# A minibinder for a Janthinobacterium HigA antidote

The target is an addiction module HigA family antidote from an unclassified Janthinobacterium.

Target sequence: MSRQHNPPYPGEVIREFLGEMTIPDAATRLGVDHVTLQQVITGAVRISHDMALRLGDVFGTSSEIWSEMQLQFDLYQVGKIKHPKN

Starting minibinder: MEKYKKLVREVENAYRKALKNNTYPDDEVDAAADKIIDEVLKELGIESISYGIRVLLKIQFRQLLKEVRRKKQ

Nothing here was measured in a laboratory: the structures and all effects on binding are a model's predictions.

## Binder helices 1 and 3

The first mutant carries Val8Phe in helix 1 of the binder, where valine rests against the target's Phe17 and Thr61. The replacement is predicted to be advantageous, and this mutant becomes the parent sequence, the design on which further replacements are made and judged. Phenylalanine keeps both partners and also reaches the target's Ile65, probably burying nonpolar surface that valine is too short to cover.

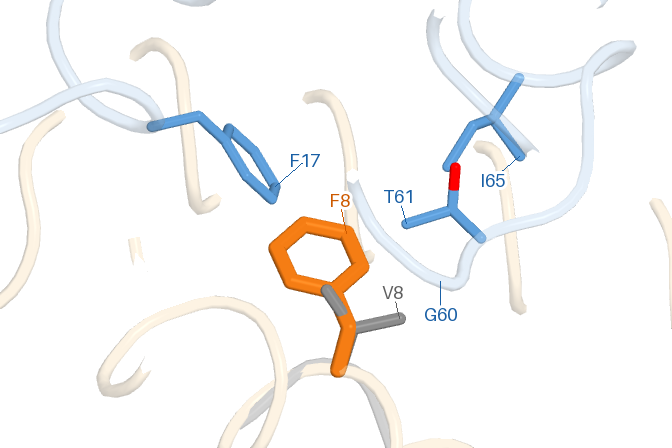
Val8Phe beside target Phe17, Thr61 and Ile65, with the old side chain gray, the new one orange and the target's residues blue. Only one of the repeated predictions is pictured each time, with dashes for its possible hydrogen bonds; the discussion ignores those that don't recur across predictions.

In binder helix 3, Ile59Asn replaces a side chain that lies against the target's Ile65, Glu68, Met69 and Gln72. This mutant is computed to be unfavorable. Asparagine hydrogen-bonds to Gln72 and the backbone of Ile65 but loses Met69, and the binder's Gln63 gives up its bond to the target's Glu64 backbone. The new polar bonds apparently do not repay the lost hydrophobic contact.

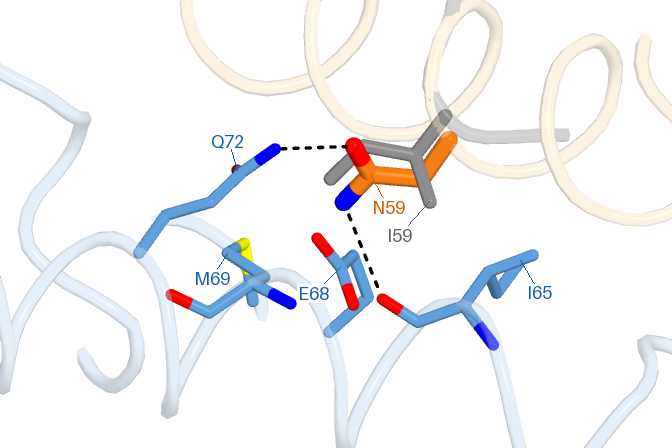
Ile59Asn with target Ile65, Glu68, Met69 and Gln72.

Val55Tyr is also in helix 3, where valine touches only Pro8 of the target's N-terminal loop. The prediction is advantageous, and Tyr55 joins Phe8 in the parent sequence. Tyrosine extends over the target's His5 and Pro7 as well as Pro8. Aromatic faces stack well on proline rings, which may explain the gain.

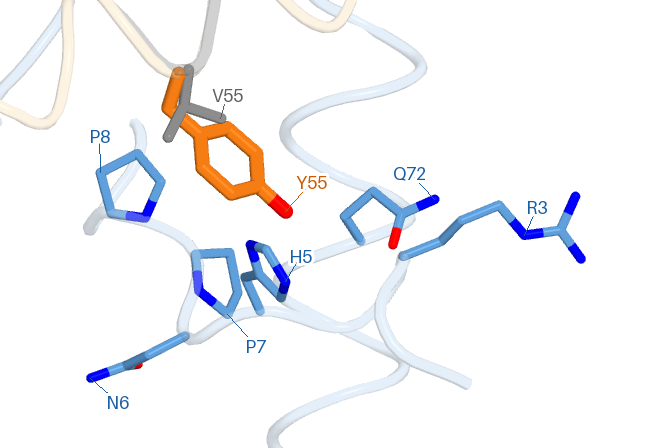
Val55Tyr with target His5, Pro7 and Pro8.

Tyr55Thr exchanges the ring lying over His5, Pro7 and Pro8 for a small polar side chain. It is predicted to be damaging. Threonine, about the size of valine, reaches only Pro8, so the likely cost is leaving the rest of the loop uncovered.

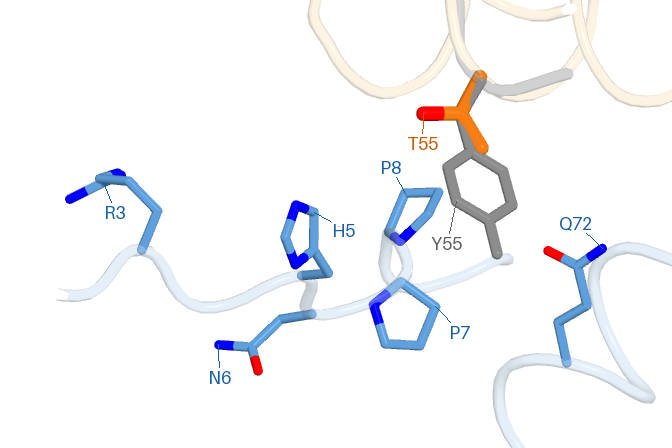
Tyr55Thr with target His5, Pro7 and Pro8.

Tyr55Lys places a long, positively charged chain at the same loop-facing position. The computed effect is unfavorable. Lysine hydrogen-bonds to the target's Gln72 but leaves His5 and both prolines, while the binder's Tyr51 loses its bond to the target's Asn6 backbone. Length alone seems a poor substitute for a ring.

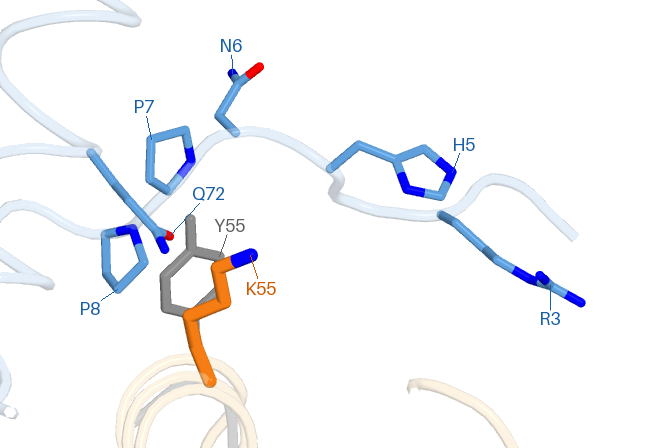
Tyr55Lys with target His5, Pro7, Pro8 and Gln72.

Ile59Leu moves the branch point of a binder side chain that now touches the target's Ile65, Glu68 and Met69. The replacement is predicted to be tolerated, with no clear gain, so the parent sequence keeps isoleucine. Leucine meets the same residues. Taken with the asparagine mutant, this suggests that nonpolar character matters more here than exact shape.

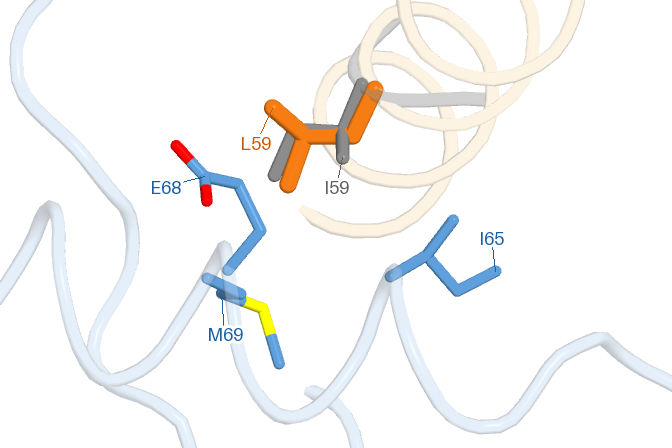
Ile59Leu with target Ile65, Glu68 and Met69.

## Around the target's Phe17 and N-terminal loop

The binder's Phe8 spans the target's Phe17, Thr61 and Ile65, and Phe8Ile makes it aliphatic. This is computed to be unfavorable. Isoleucine holds Phe17 and Thr61 but, like valine, falls short of Ile65. Being hydrophobic is apparently insufficient without the reach of a ring.

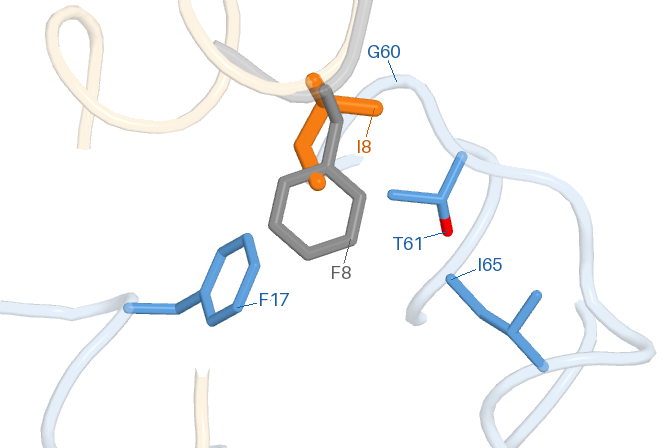
Phe8Ile with target Phe17, Thr61 and Ile65.

Nearby on helix 1, Lys5Trp replaces a lysine that leans on the target's Phe59. The mutant is predicted to be damaging. Tryptophan keeps Phe59 and adds the target's Phe17, while the binder's Met1 loses touch with the target's Val58. The bulky ring may disturb the binder's N-terminus, but the contacts give no clear explanation.

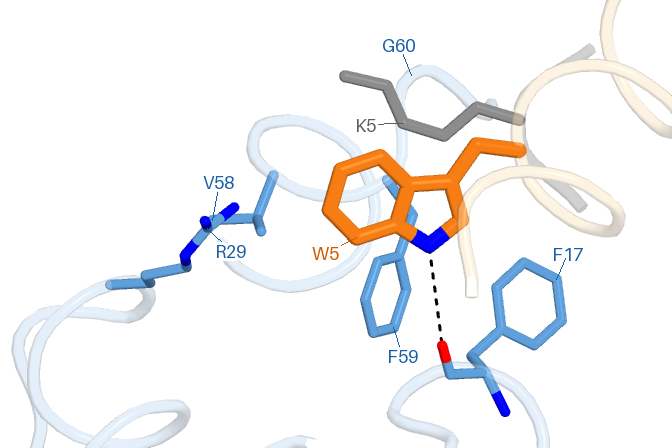
Lys5Trp with target Phe17, Val58 and Phe59.

With Tyr55Arg, a flat, charged guanidinium group replaces the binder's ring over His5, Pro7 and Pro8. The computed result is unfavorable. Arginine retains Pro7 and hydrogen-bonds to the target's Gln72, but lets go of His5 and Pro8. As with lysine, the binder's Tyr51 loses the target's Asn6, so the bond to Gln72 seems to come at the expense of the hold on the loop.

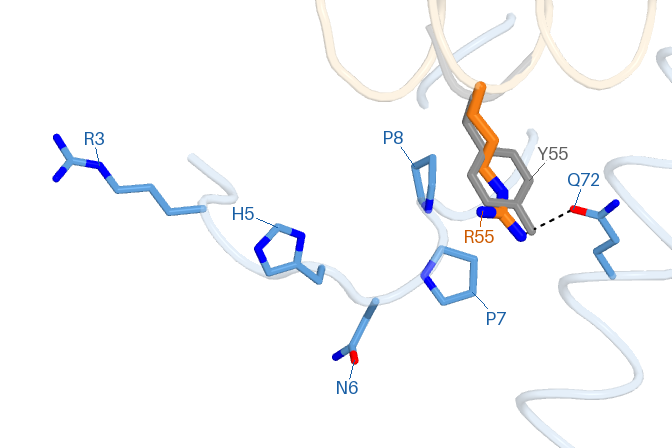
Tyr55Arg with target His5, Pro7, Pro8 and Gln72.

Phe8Tyr adds a hydroxyl to the binder ring that meets the target's Phe17, Thr61 and Ile65. It is predicted to be tolerated, and the parent sequence stays as it is. Tyrosine keeps Thr61 and Ile65 and hydrogen-bonds to the target's Ser62 backbone, although both it and the binder's Leu56 lose Phe17. Gains and losses may roughly cancel, and either ring reaches Ile65.

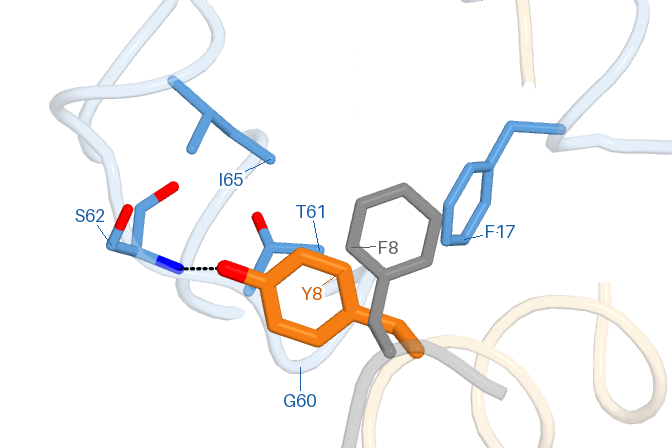
Phe8Tyr with target Phe17, Thr61, Ser62 and Ile65.

Tyr55Trp enlarges the ring facing the target's His5, Pro7 and Pro8. The predicted effect is neutral, so tyrosine stays. Tryptophan preserves those contacts, adds the target's Asn6 and hydrogen-bonds to its Gln72. A tyrosine ring may already supply most of what this loop can reward, and the extra contacts bring no evident benefit.

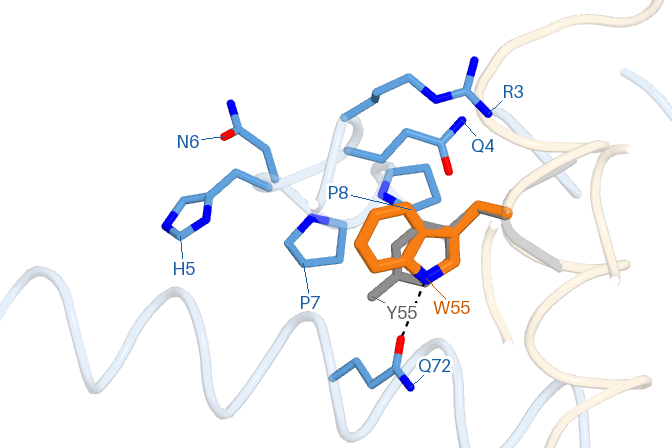
Tyr55Trp with target His5, Asn6, Pro7, Pro8 and Gln72.

Tyr55Ser trims the same side chain, still lying along His5 and the prolines, to a hydroxymethyl group. This replacement is computed to be unfavorable. Serine touches only Pro8, as threonine did, which supports the idea that the loop needs a broad surface against it.

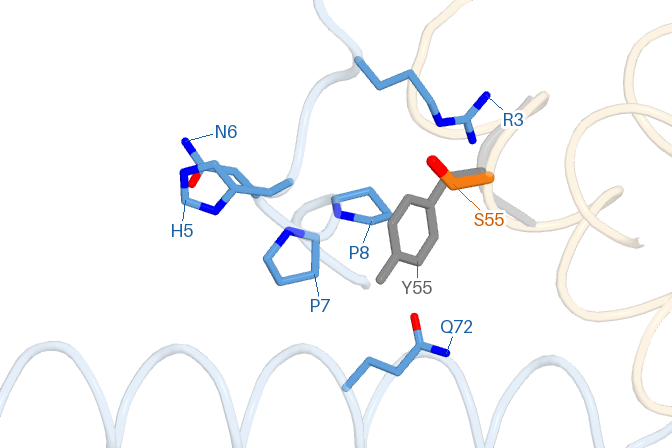
Tyr55Ser with target His5, Pro7 and Pro8.

## Binder position 56 and the target's helices

The binder's Leu56 sits among the target's Phe17, Ile65, Trp66 and Met69, all hydrophobic residues in helices. Leu56Tyr is predicted to be severely damaging. Tyrosine gains the target's Thr61 but loses Trp66, and farther away the binder's Met1 parts from the target's Met21 and Val58. The rigid ring probably cannot fit where leucine does and shifts the binder.

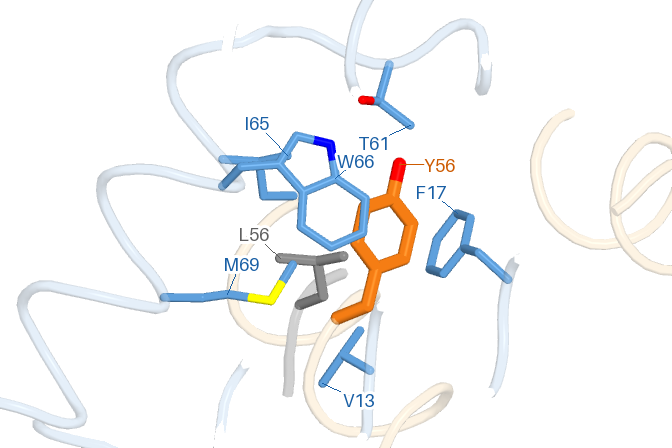
Leu56Tyr with target Phe17, Thr61, Ile65, Trp66 and Met69.

Leu56Val shortens the side chain in that hydrophobic pocket by one carbon. It is computed to be strongly unfavorable. Valine touches only Ile65; the binder's Phe8 also loses Ile65, and its Ser50 no longer hydrogen-bonds to the target's Glu16. An underfilled pocket seems to loosen the surrounding interface.

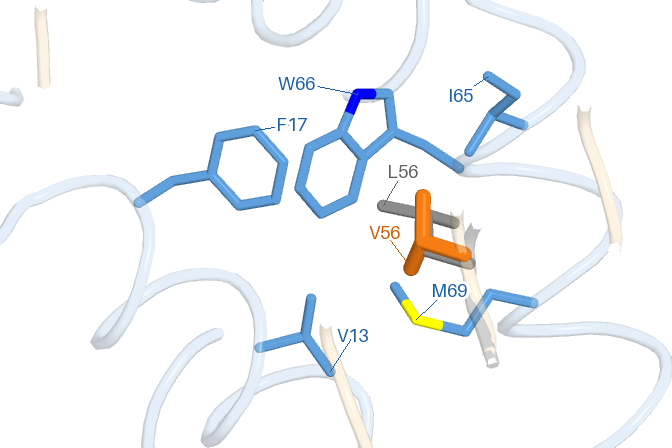
Leu56Val with target Phe17, Ile65, Trp66 and Met69.

Leu56Met offers the same pocket an unbranched chain of similar volume. The prediction is damaging, though less so than for tyrosine or valine. Methionine keeps Ile65, Trp66 and Met69 and trades Phe17 for the target's Val13, while the bond from binder Ser50 to target Glu16 is again lost. The pocket appears to select for leucine's shape as well as its size.

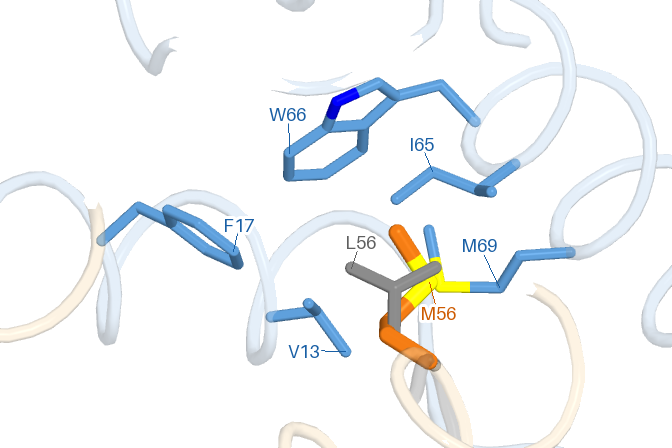
Leu56Met with target Val13, Phe17, Ile65, Trp66 and Met69.

## Helix 3 beside the target's Glu64 and N-terminus

Gln63Leu replaces a binder glutamine that lies against the target's Glu64 and Ile65 and hydrogen-bonds to the Glu64 backbone. The mutant is computed to be favorable and becomes the parent sequence. Leucine gives up the bond but keeps both neighbors, and a nonpolar side chain plausibly suits Ile65 better. Far from the replacement, the binder's Met1 gains the target's Leu18, Ala26 and Arg29, so the benefit may not be entirely local.

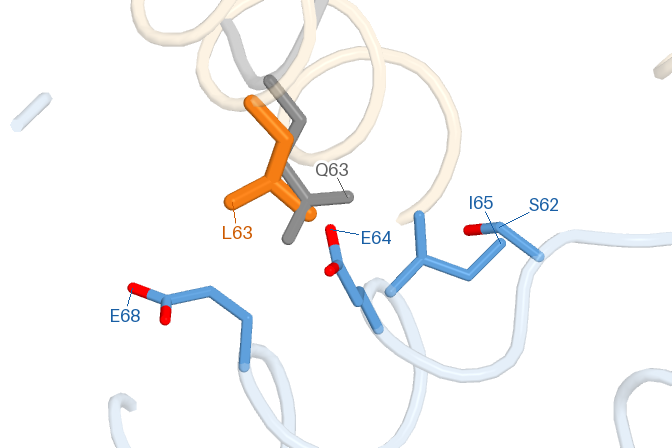
Gln63Leu with target Glu64 and Ile65.

Next door, Arg62Asn shortens a binder side chain that touches the target's own Met1. It is predicted to be tolerated, without a gain, and arginine remains. Asparagine keeps the contact and adds a hydrogen bond to that methionine's backbone. Chain ends are often mobile, which may be why the bond counts for little.

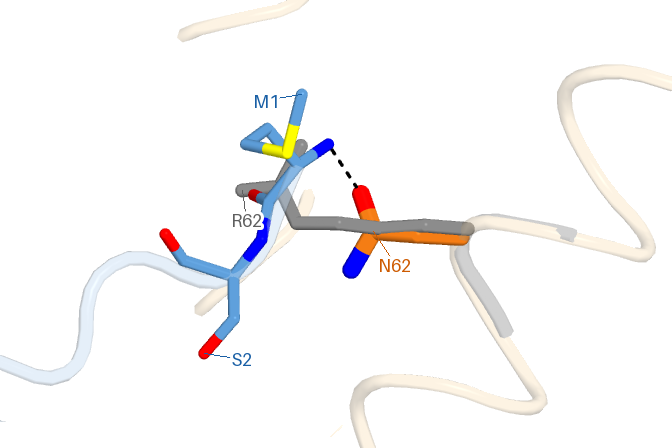
Arg62Asn with target Met1 and Ser2.

Tyr55Thr is now made in the parent sequence containing Leu63, where the tyrosine covers the target's Pro7 and Pro8. Once again the computed effect is unfavorable. Threonine reaches only Pro8, and the binder's Met1 loses the target's Leu18, Ala26 and Arg29. The preference for a ring appears to hold in both backgrounds.

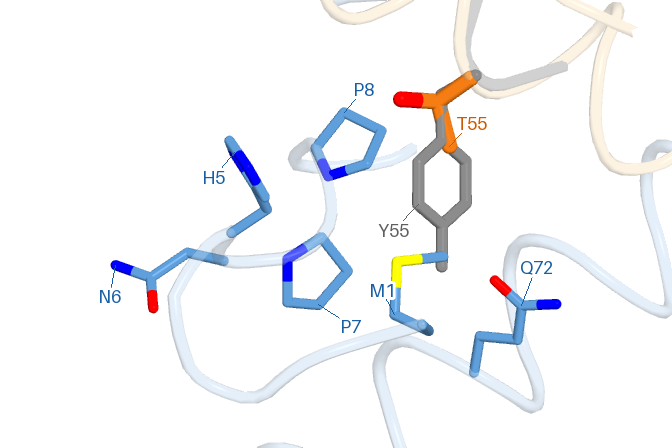
Tyr55Thr in the Leu63 background, with target Pro7 and Pro8.

Leu63Lys puts a positive charge where the binder's leucine meets the target's Glu64 and Ile65. This mutant is predicted to be damaging. Lysine stays against Glu64 but forms no hydrogen bond with it and loses Ile65, and the binder's Met1 again withdraws from Leu18, Ala26 and Arg29. Nonpolar cover for Ile65 seems to be worth more than an opposite charge near the glutamate.

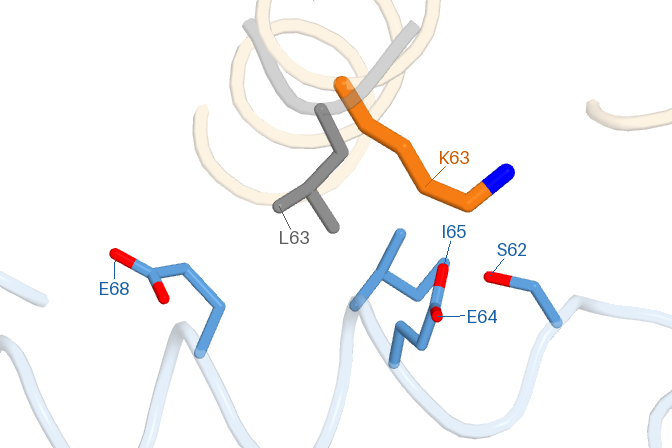
Leu63Lys with target Glu64 and Ile65.

## The interface as a whole

The best design carries Val8Phe, Val55Tyr and Gln63Leu. It is computed to be far more favorable than the starting minibinder, and its interface is predicted with confidence.

Final sequence: MEKYKKLFREVENAYRKALKNNTYPDDEVDAAADKIIDEVLKELGIESISYGIRYLLKIQFRLLLKEVRRKKQ

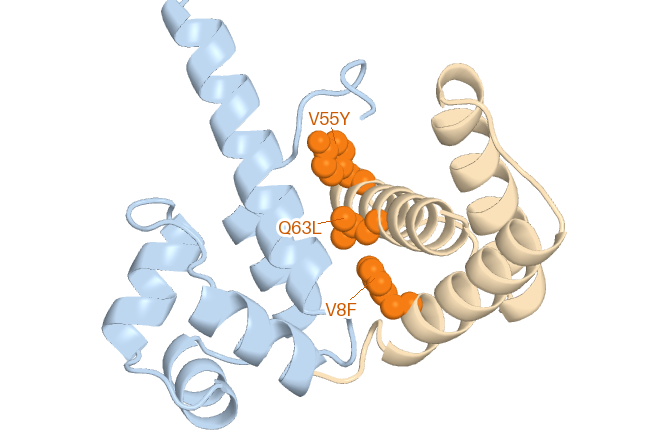
The whole final complex, with the target pale blue, the binder pale orange and the side chains that differ from the start as orange spheres.

The predictions favor a binder that closely fits the hydrophobic surface formed by the target's Phe17, Ile65, Trp66 and Met69. Binder position 56 is the most demanding of those tested: it favors leucine, with methionine worse and valine or tyrosine far worse. Around it, the target's Ile65 is best covered by phenylalanine or tyrosine at position 8, isoleucine or leucine at 59, and leucine at 63. The target's Pro7 and Pro8 call for an aromatic ring at 55, either tyrosine or tryptophan. Position 62 accepts arginine or asparagine. The binder's Met1, Tyr4, Ser50, Tyr51, Ile53 and Gln60 also contact the target, but were never replaced, so their preferences are unknown.

The predictions argue against small or positively charged side chains at 55, short aliphatic ones at 8, asparagine at 59, lysine at 63 and tryptophan at 5. No replacement that adds a hydrogen bond of its own improves on its parent sequence, so on this target they favor well-fitted nonpolar and aromatic contact over extra polar bonds.